Engineer: The target is DNA primase: MCSSWKDIIYYKPKKKATQTFKIDIDCHLNEEEIDLFVKTRKAILSSLGFTLIDYRYFQTERGMHFWFIAHGELLDDKTKNLYQFLLGDDHHRFDINRRRIERGIPWQKANILFSRIIDRKRNYDCEFKLRTYKKYLEKIEGDKNDFINYAIKVMLYD

The starting design is an 86-residue minibinder: MRRRFRSFRDYFRAIAERDDILALFVLLQVIQRLERRLRSRRGRRRFIRKVRRVFRRFERGRLSLSDFIDALADAVDEAFRRVYRR

Predicted starting complex, target first:
Amino acid sequence: MCSSWKDIIYYKPKKKATQTFKIDIDCHLNEEEIDLFVKTRKAILSSLGFTLIDYRYFQTERGMHFWFIAHGELLDDKTKNLYQFLLGDDHHRFDINRRRIERGIPWQKANILFSRIIDRKRNYDCEFKLRTYKKYLEKIEGDKNDFINYAIKVMLYD
Amino acid sequence: MRRRFRSFRDYFRAIAERDDILALFVLLQVIQRLERRLRSRRGRRRFIRKVRRVFRRFERGRLSLSDFIDALADAVDEAFRRVYRR
Repeated sequence: MCSSWKDIIYYKPKKKATQTFKIDIDCHLNEEEIDLFVKTRKAILSSLGFTLIDYRYFQTERGMHFWFIAHGELLDDKTKNLYQFLLGDDHHRFDINRRRIERGIPWQKANILFSRIIDRKRNYDCEFKLRTYKKYLEKIEGDKNDFINYAIKVMLYD
Repeated sequence: MRRRFRSFRDYFRAIAERDDILALFVLLQVIQRLERRLRSRRGRRRFIRKVRRVFRRFERGRLSLSDFIDALADAVDEAFRRVYRR
């Protein structure tokens, strides 16, 4: 049977490094919203054993690109790709990267973001994401049942 | 030693051992993204029905939070594999 998540992590070298995670989201965020997004990504990275050092971003035609510079255990390419997906990266990019990794393409060449700076355009998916970010951060300060009830509400009743 | 990509269930179980609400938060984001990005209308409907059924079972008290997260991760993993099947 497949081993647990912890077993996968333990098979990697113990060497630590500063590593960059590249995220393509389909949402245009303003400065306050970027702060909220980054706070939630910092929490995800911390759960994955990474310390966020810095981040960079631009607006693109369809949304935004982010680079999260983080320090933690040196990851293999498959795990880097998975962590990018968990941080919110596009699932088509995840699949393309996976295929390139399987073909032996080096990570630097496999994991490319194409960026184009354009006027921002807010879409409805941004609003759901932002509400969910805010609700999640409120749980850090309050009752975790509030986030669970929010999740039930949005999935069953909204 | 296992070097292959494991299921989303394994990853979410590890996240949930640290912070179950974070695991749920990430799952909610992934579910929404998959709902929008699944190409097949039939596959999308099957995925959402399975997710909603898991939510209803949890709301009715039939799943622990841990089992709820596991079941959601299973639904995600199944949808993800279907996207990448031929």

How does it sit on the target?

Analyst: Every structure and every substitution's effect here comes from computational prediction, not measurement. The binder's helix 2 lays Ile21, Leu24, Phe25 and Leu28 against a surface that includes target Tyr136, Phe147 and Met155. Helix 3 sets Phe55 against target Ala151, Ile152, Met155 and Leu156, while helices 1 and 4 cover target Leu82, Phe85, Leu86 and Phe94.

Engineer: Is there any binding penalty from changing the binder's arginine 6 to lysine and isoleucine 21 to valine?

Analyst: None; a gain is predicted, and this becomes the parent sequence. Loop position 6 makes no lasting contact either way. The smaller Val21 keeps target Tyr136, Lys144 and Phe147 but releases Lys139 and Ile148. It may fit more comfortably, though neither substitution is tested alone.

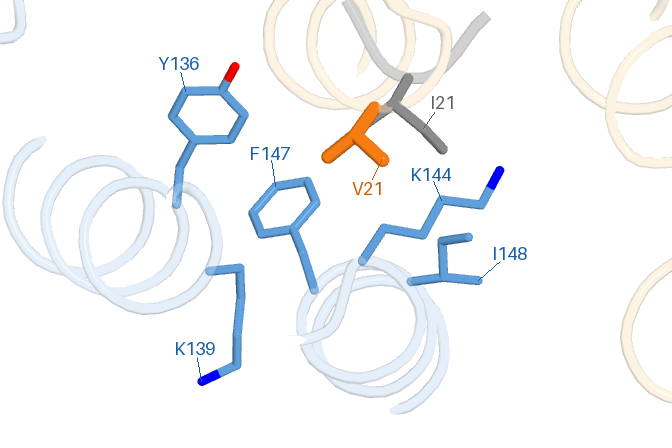
Isoleucine 21 to valine, with the old side chain gray, the new one orange and target residues, including Tyr136 and Phe147, blue. Throughout, dashed lines are the polar contacts of just the one model drawn; a bond that most other predictions lack is treated as absent in the text.

Engineer: Do isoleucine 15 to glutamate and phenylalanine 55 to tyrosine improve affinity?

Analyst: No, predicted affinity drops sharply. In the parent sequence, Ile15 touches target Ser47 and Phe55 covers the nonpolar patch around target Met155. Added polarity may suit these sites poorly, but the variant cannot be placed reliably enough to tell.

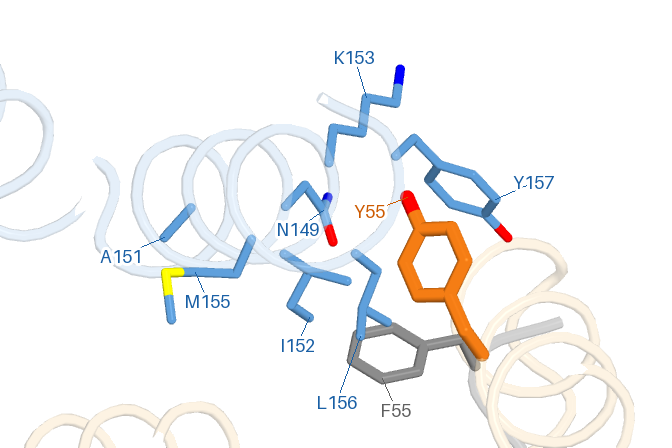
Phenylalanine 55 to tyrosine, near target Ala151, Ile152, Met155 and Leu156.

Engineer: With glutamate 59 to leucine and tyrosine 84 to glutamate, should the binder keep, gain or lose binding?

Analyst: It is expected to lose binding. Leu59 retains target Ile152 but gives up Leu156 and the hydrogen bond to Tyr157. Glu84 gains a salt bridge to target Arg98, yet leaves Phe94 and brings its negative charge near Asp95. Either substitution could be responsible.

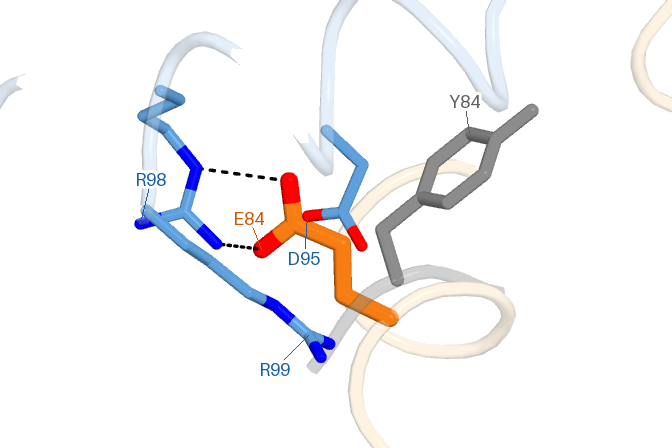
Tyrosine 84 to glutamate near target Asp95 and Arg98, with the old binder laid onto the new pose.

Engineer: Do arginine 2 to lysine and leucine 28 to methionine make the association less stable?

Analyst: No, modelled stability is about the same, and the parent sequence stays. Position 2 has no settled partner. Met28 keeps target Phe147 and Ala151 and trades Met155 for Tyr150 and Val154, apparently an even exchange of hydrophobic contacts.

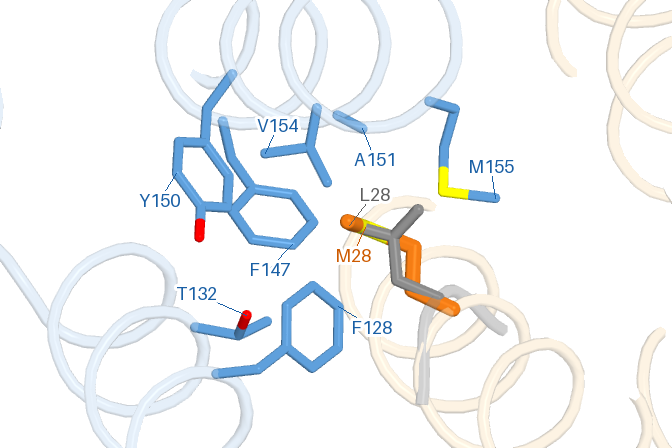
Leucine 28 to methionine, among target Phe147, Tyr150, Val154 and Met155.

Engineer: Say whether phenylalanine 12 to tryptophan, arginine 33 to glutamine and phenylalanine 55 to tyrosine raise binding.

Analyst: They don't; they lower predicted binding. Trp12 and Tyr55 keep their predecessors' partners, while Gln33 loses arginine's hydrogen bonds to the target backbone at Phe85 and Asp89. That loss may matter, but so may the altered rings.

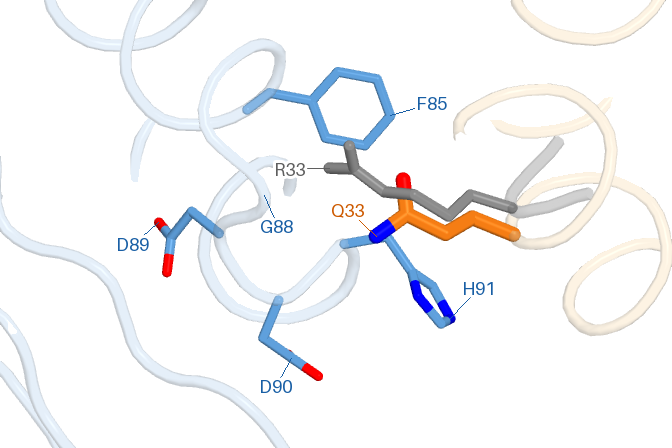
Arginine 33 to glutamine, beside target Phe85, Gly88 and Asp89.

Engineer: Any penalty from aspartate 19 to tyrosine, phenylalanine 55 to alanine and leucine 65 to glutamate?

Analyst: None is predicted, and no bonus either, so they are not kept. Tyr19 swaps a hydrogen bond to target Tyr136 for contact with Ala43. Ala55 reaches only target Met155 and Leu156, and Glu65 leaves target Ile148 for a salt bridge with Lys144. Binder Val51 and Phe68 now touch target Met155, perhaps compensating for the missing ring.

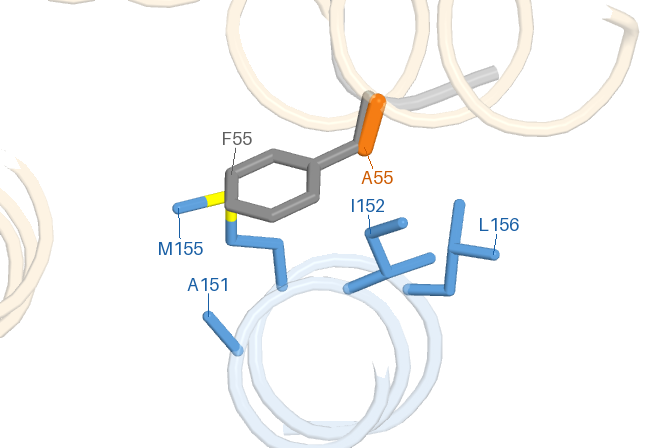
Phenylalanine 55 to alanine, facing target Ile152, Met155 and Leu156.

Engineer: Does affinity improve with tyrosine 11 to valine, arginine 18 to methionine and leucine 22 to histidine?

Analyst: No, computed affinity falls steeply, and no dependable pose emerges. In the parent sequence, Tyr11 covers target Leu82, Tyr83 and Leu86; Arg18 meets target Ser46 and Ser47; and Leu22 nestles against target Ala43, Ile44 and Tyr136. Shrinking one hydrophobic contact and making another polar could explain the fall.

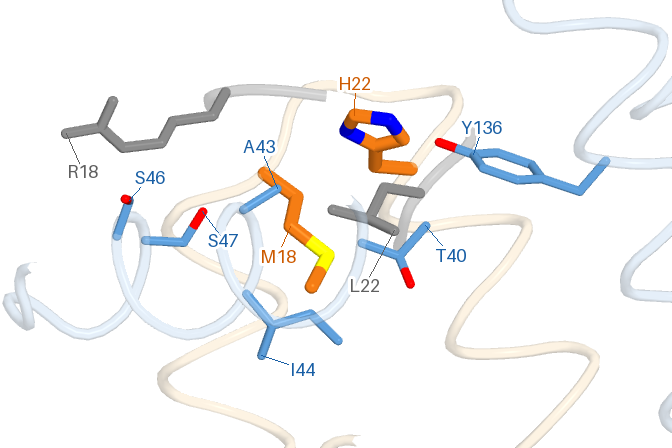
Leucine 22 to histidine and arginine 18 to methionine near target Ile44 and Ser47, with the variant laid onto the earlier design's pose.

Engineer: Would glutamine 29 to valine and leucine 65 to isoleucine keep, gain or lose binding?

Analyst: A loss is expected. Position 29 only grazes the target before and after. Ile65 largely withdraws from target Ile148, possibly because it branches closer to the backbone than leucine. Such branching also makes both new residues less favorable in helices.

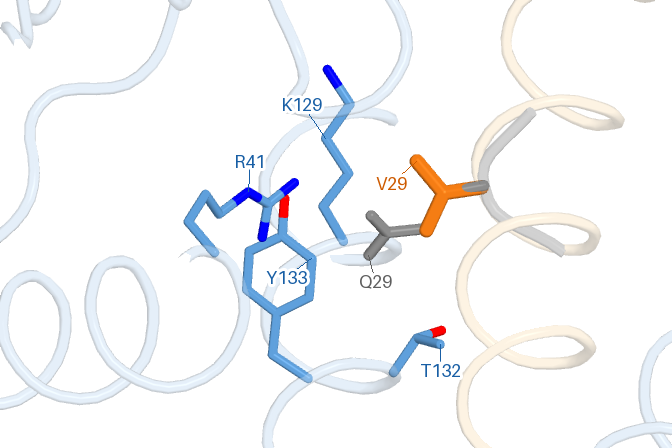
Glutamine 29 to valine, near target Arg41, Lys129 and Tyr133.

Engineer: Do arginine 36 to glutamate and arginine 86 to glutamine destabilize the association?

Analyst: No, it is predicted to become more stable, and both join the parent sequence. Position 36 exchanges a salt bridge with target Asp125 for one with Lys129, while position 86 has no steady contact. Less positive charge may suit this lysine-bearing region, though the step doesn't separate the substitutions.

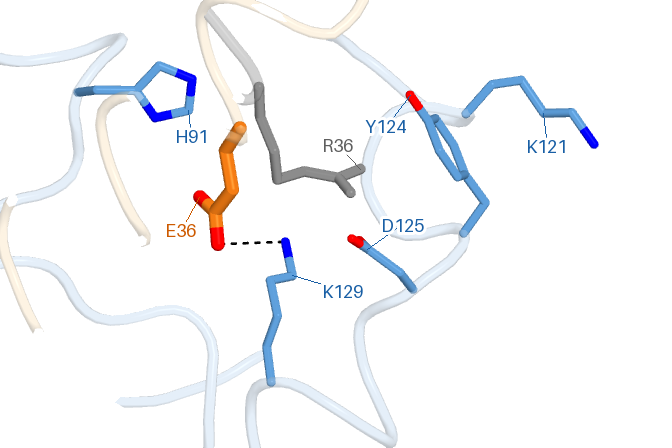
Arginine 36 to glutamate, near target Asp125 and Lys129.

Engineer: Say whether phenylalanine 5 to proline and phenylalanine 55 to tyrosine raise binding.

Analyst: They don't; modelled binding is lower. Pro5 loses a glancing touch on target Tyr83. Tyr55 keeps the same partners, but neighboring binder Glu59 no longer rests against target Tyr157. Tyrosine's hydroxyl may be unwelcome on this patch, although proline could contribute.

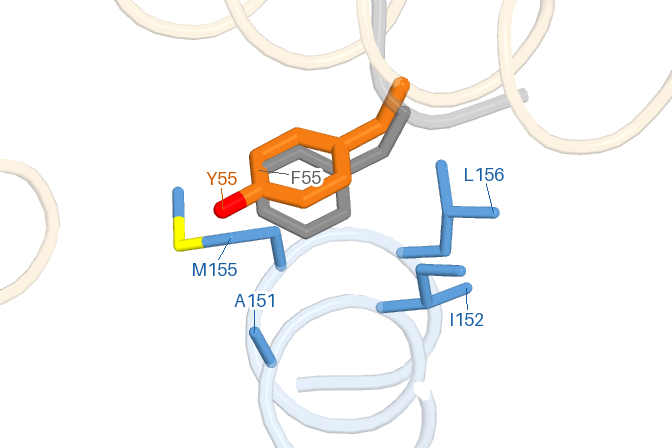
Phenylalanine 55 to tyrosine, against target Ala151, Ile152, Met155 and Leu156.

Engineer: Any penalty from phenylalanine 8 to tryptophan, arginine 18 to glutamine and tyrosine 84 to isoleucine?

Analyst: Yes, a predicted penalty. Trp8 picks up target Leu86 as binder Phe12 loses it, and Gln18 lets go of target Ser46. Ile84 holds target Arg98 but loses His91, Phe94 and Asp95, so thinner coverage of that helix is a plausible cause.

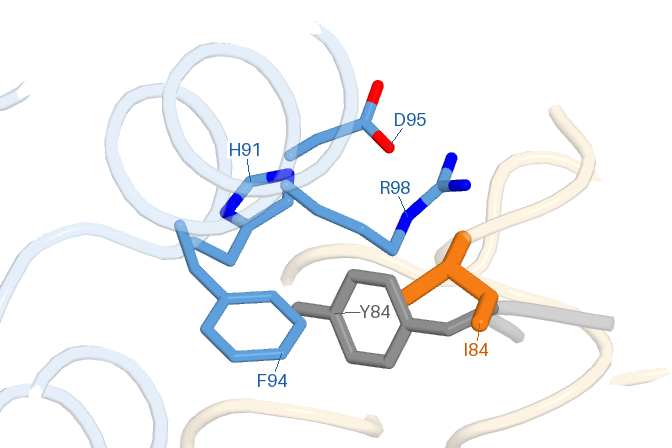
Tyrosine 84 to isoleucine, beside target His91, Phe94, Asp95 and Arg98.

Engineer: Do arginine 33 to alanine, glutamate 35 to threonine and arginine 37 to alanine improve affinity?

Analyst: Yes, predicted affinity improves, and all three enter the parent sequence. Ala33 still touches target Phe85, Ala37 still touches target His91, and position 35 has no regular partner. Removing Arg37 sacrifices a salt bridge to target Asp95 but takes positive charge away from target Arg99 and Arg122, which may relieve repulsion.

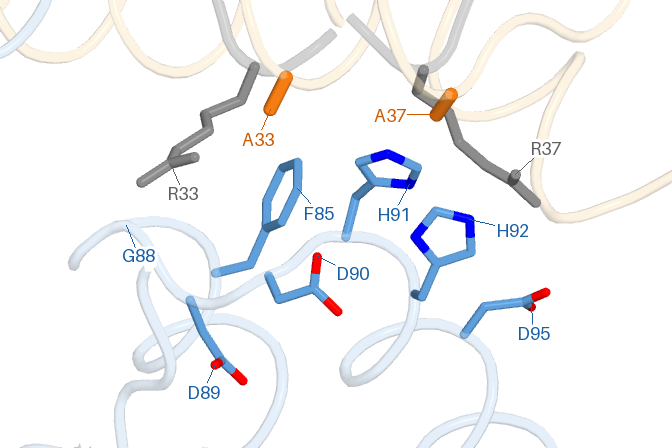
Arginine 33 to alanine and arginine 37 to alanine, near target Phe85, His91 and Asp95.

Engineer: Is a variant with phenylalanine 25 to arginine, valine 26 to aspartate and phenylalanine 55 to tyrosine likely to keep, gain or lose binding?

Analyst: It is expected to lose a great deal, and its placement is uncertain. In the parent sequence, Phe25 sits among target Thr132, Tyr133, Tyr136 and Phe147, and Val26 meets target Ile44. Burying charges there is probably costly, on top of any cost from Tyr55.

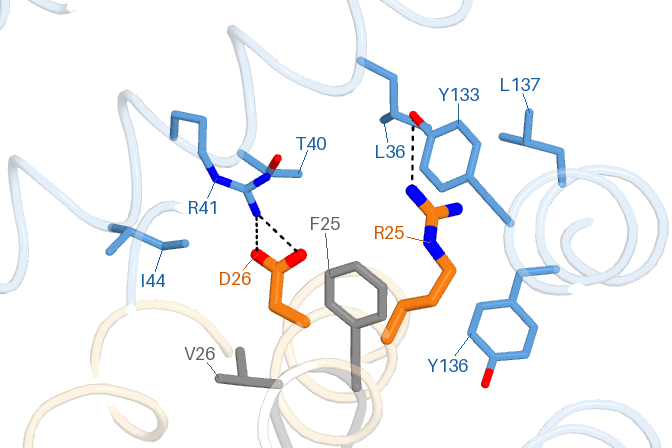
Phenylalanine 25 to arginine and valine 26 to aspartate, near target Ile44, Tyr133 and Tyr136.

Engineer: Do phenylalanine 8 to tryptophan and tyrosine 84 to glutamate make the association less stable?

Analyst: No, computed stability is about the same, and neither is carried forward. Trp8 adds target Phe85, while Glu84 keeps target Arg98 but loses Phe94 and Asp95. Binder Arg4 also gains a salt bridge to target Glu73, so gains may offset losses.

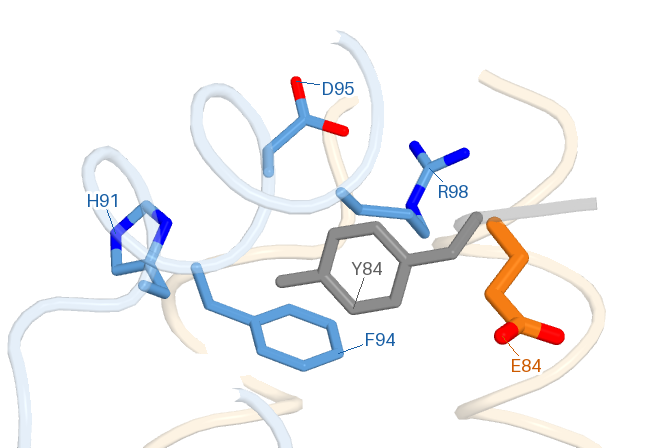
Tyrosine 84 to glutamate, beside target Phe94, Asp95 and Arg98.

Engineer: Say whether arginine 56 to isoleucine and phenylalanine 80 to valine raise binding.

Analyst: They don't; predicted binding falls. Ile56 preserves the contact with target Leu156, but Val80 no longer reaches target Leu82, Phe85 or Phe94. Losing the ring that spans this hydrophobic cluster seems the likelier cause.

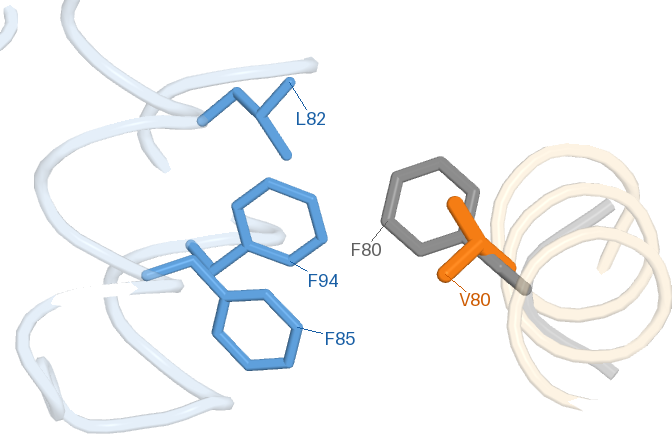
Phenylalanine 80 to valine, facing target Leu82, Phe85 and Phe94.

Engineer: Any penalty from alanine 37 to glycine and phenylalanine 55 to leucine?

Analyst: Yes, a large one is predicted. Gly37 only brushes target His91 and may loosen helix 2. Leu55 loses target Ala151, and helix 3 also loses hydrogen bonds to target Met155 and Tyr157. Since alanine at 55 is tolerated in another combination, smaller size alone doesn't explain this.

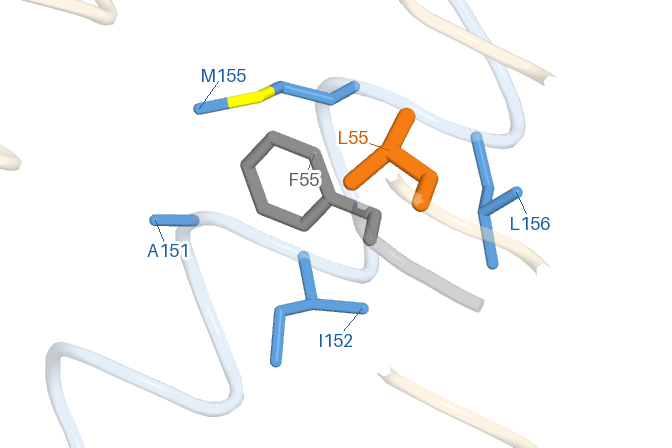
Phenylalanine 55 to leucine, near target Ala151, Ile152, Met155 and Leu156.

Engineer: Do arginine 2 to isoleucine, phenylalanine 8 to methionine and leucine 24 to tyrosine improve affinity?

Analyst: No, modelled affinity drops. Position 2 stays marginal, and Met8 keeps target Leu82 but loses Leu86. Tyr24 adds target Ala151 to Phe147 and Ile148, yet binder Leu28 loses target Met155. The bulkier ring may nudge helix 2 out of place.

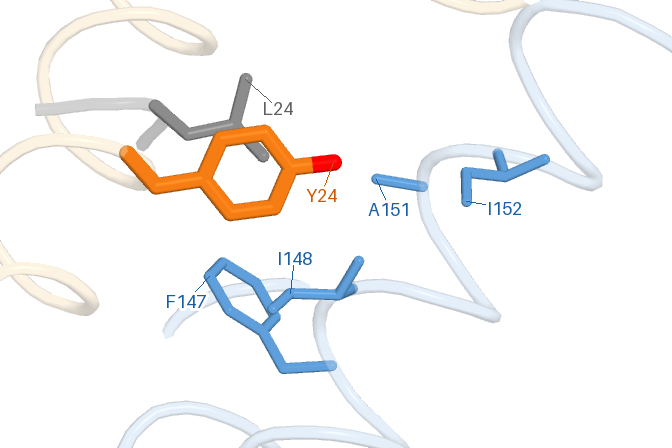
Leucine 24 to tyrosine, beside target Phe147, Ile148 and Ala151.

Engineer: Which design comes out best overall?

Analyst: The one combining Lys6, Val21, Ala33, Thr35, Glu36, Ala37 and Gln86. It is predicted to bind far better than the start, with a confidently modelled interface.

Its sequence is: MRRRFKSFRDYFRAIAERDDVLALFVLLQVIQALTEALRSRRGRRRFIRKVRRVFRRFERGRLSLSDFIDALADAVDEAFRRVYRQ

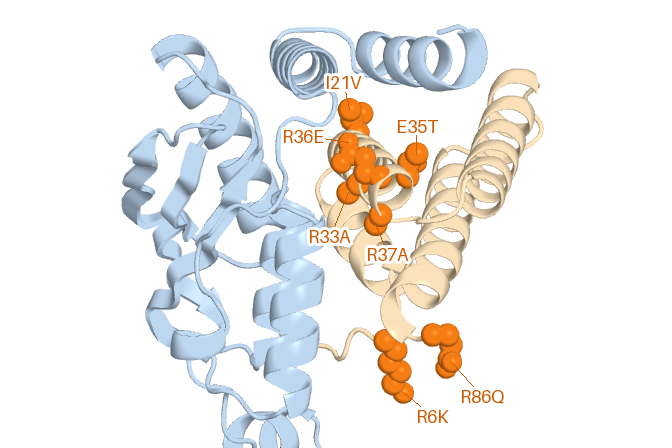
The whole final complex, with the target pale blue, the binder pale orange and side chains that differ from the start as orange spheres.

Engineer: What does this target want from a binder?

Analyst: The predictions favor a broad hydrophobic face, though substitutions come in groups, so each position's preference is an inference. On helix 2, that means aliphatic side chains at 21, 22, 24 and 26, phenylalanine at 25, and leucine or methionine at 28, covering target Ile44, Tyr136 and Phe147. Aromatic rings at binder 8, 11 and 80 suit the cluster around target Leu82.

Phenylalanine is the safest choice at binder 55: every variant with tyrosine or leucine there fares worse, though one with alanine holds level. At the edges, the best design keeps Glu59 bonded to target Tyr157, Leu65 on target Ile148 and Tyr84 along target Phe94. The predictions also favor replacing the arginines late in helix 2, with alanines at 33 and 37 and glutamate at 36, where the target presents positive charges of its own.

They disfavor combinations that put charged or polar residues at 15, 22, 25 or 26, strip the ring from 11 or 80, or place glycine at 37.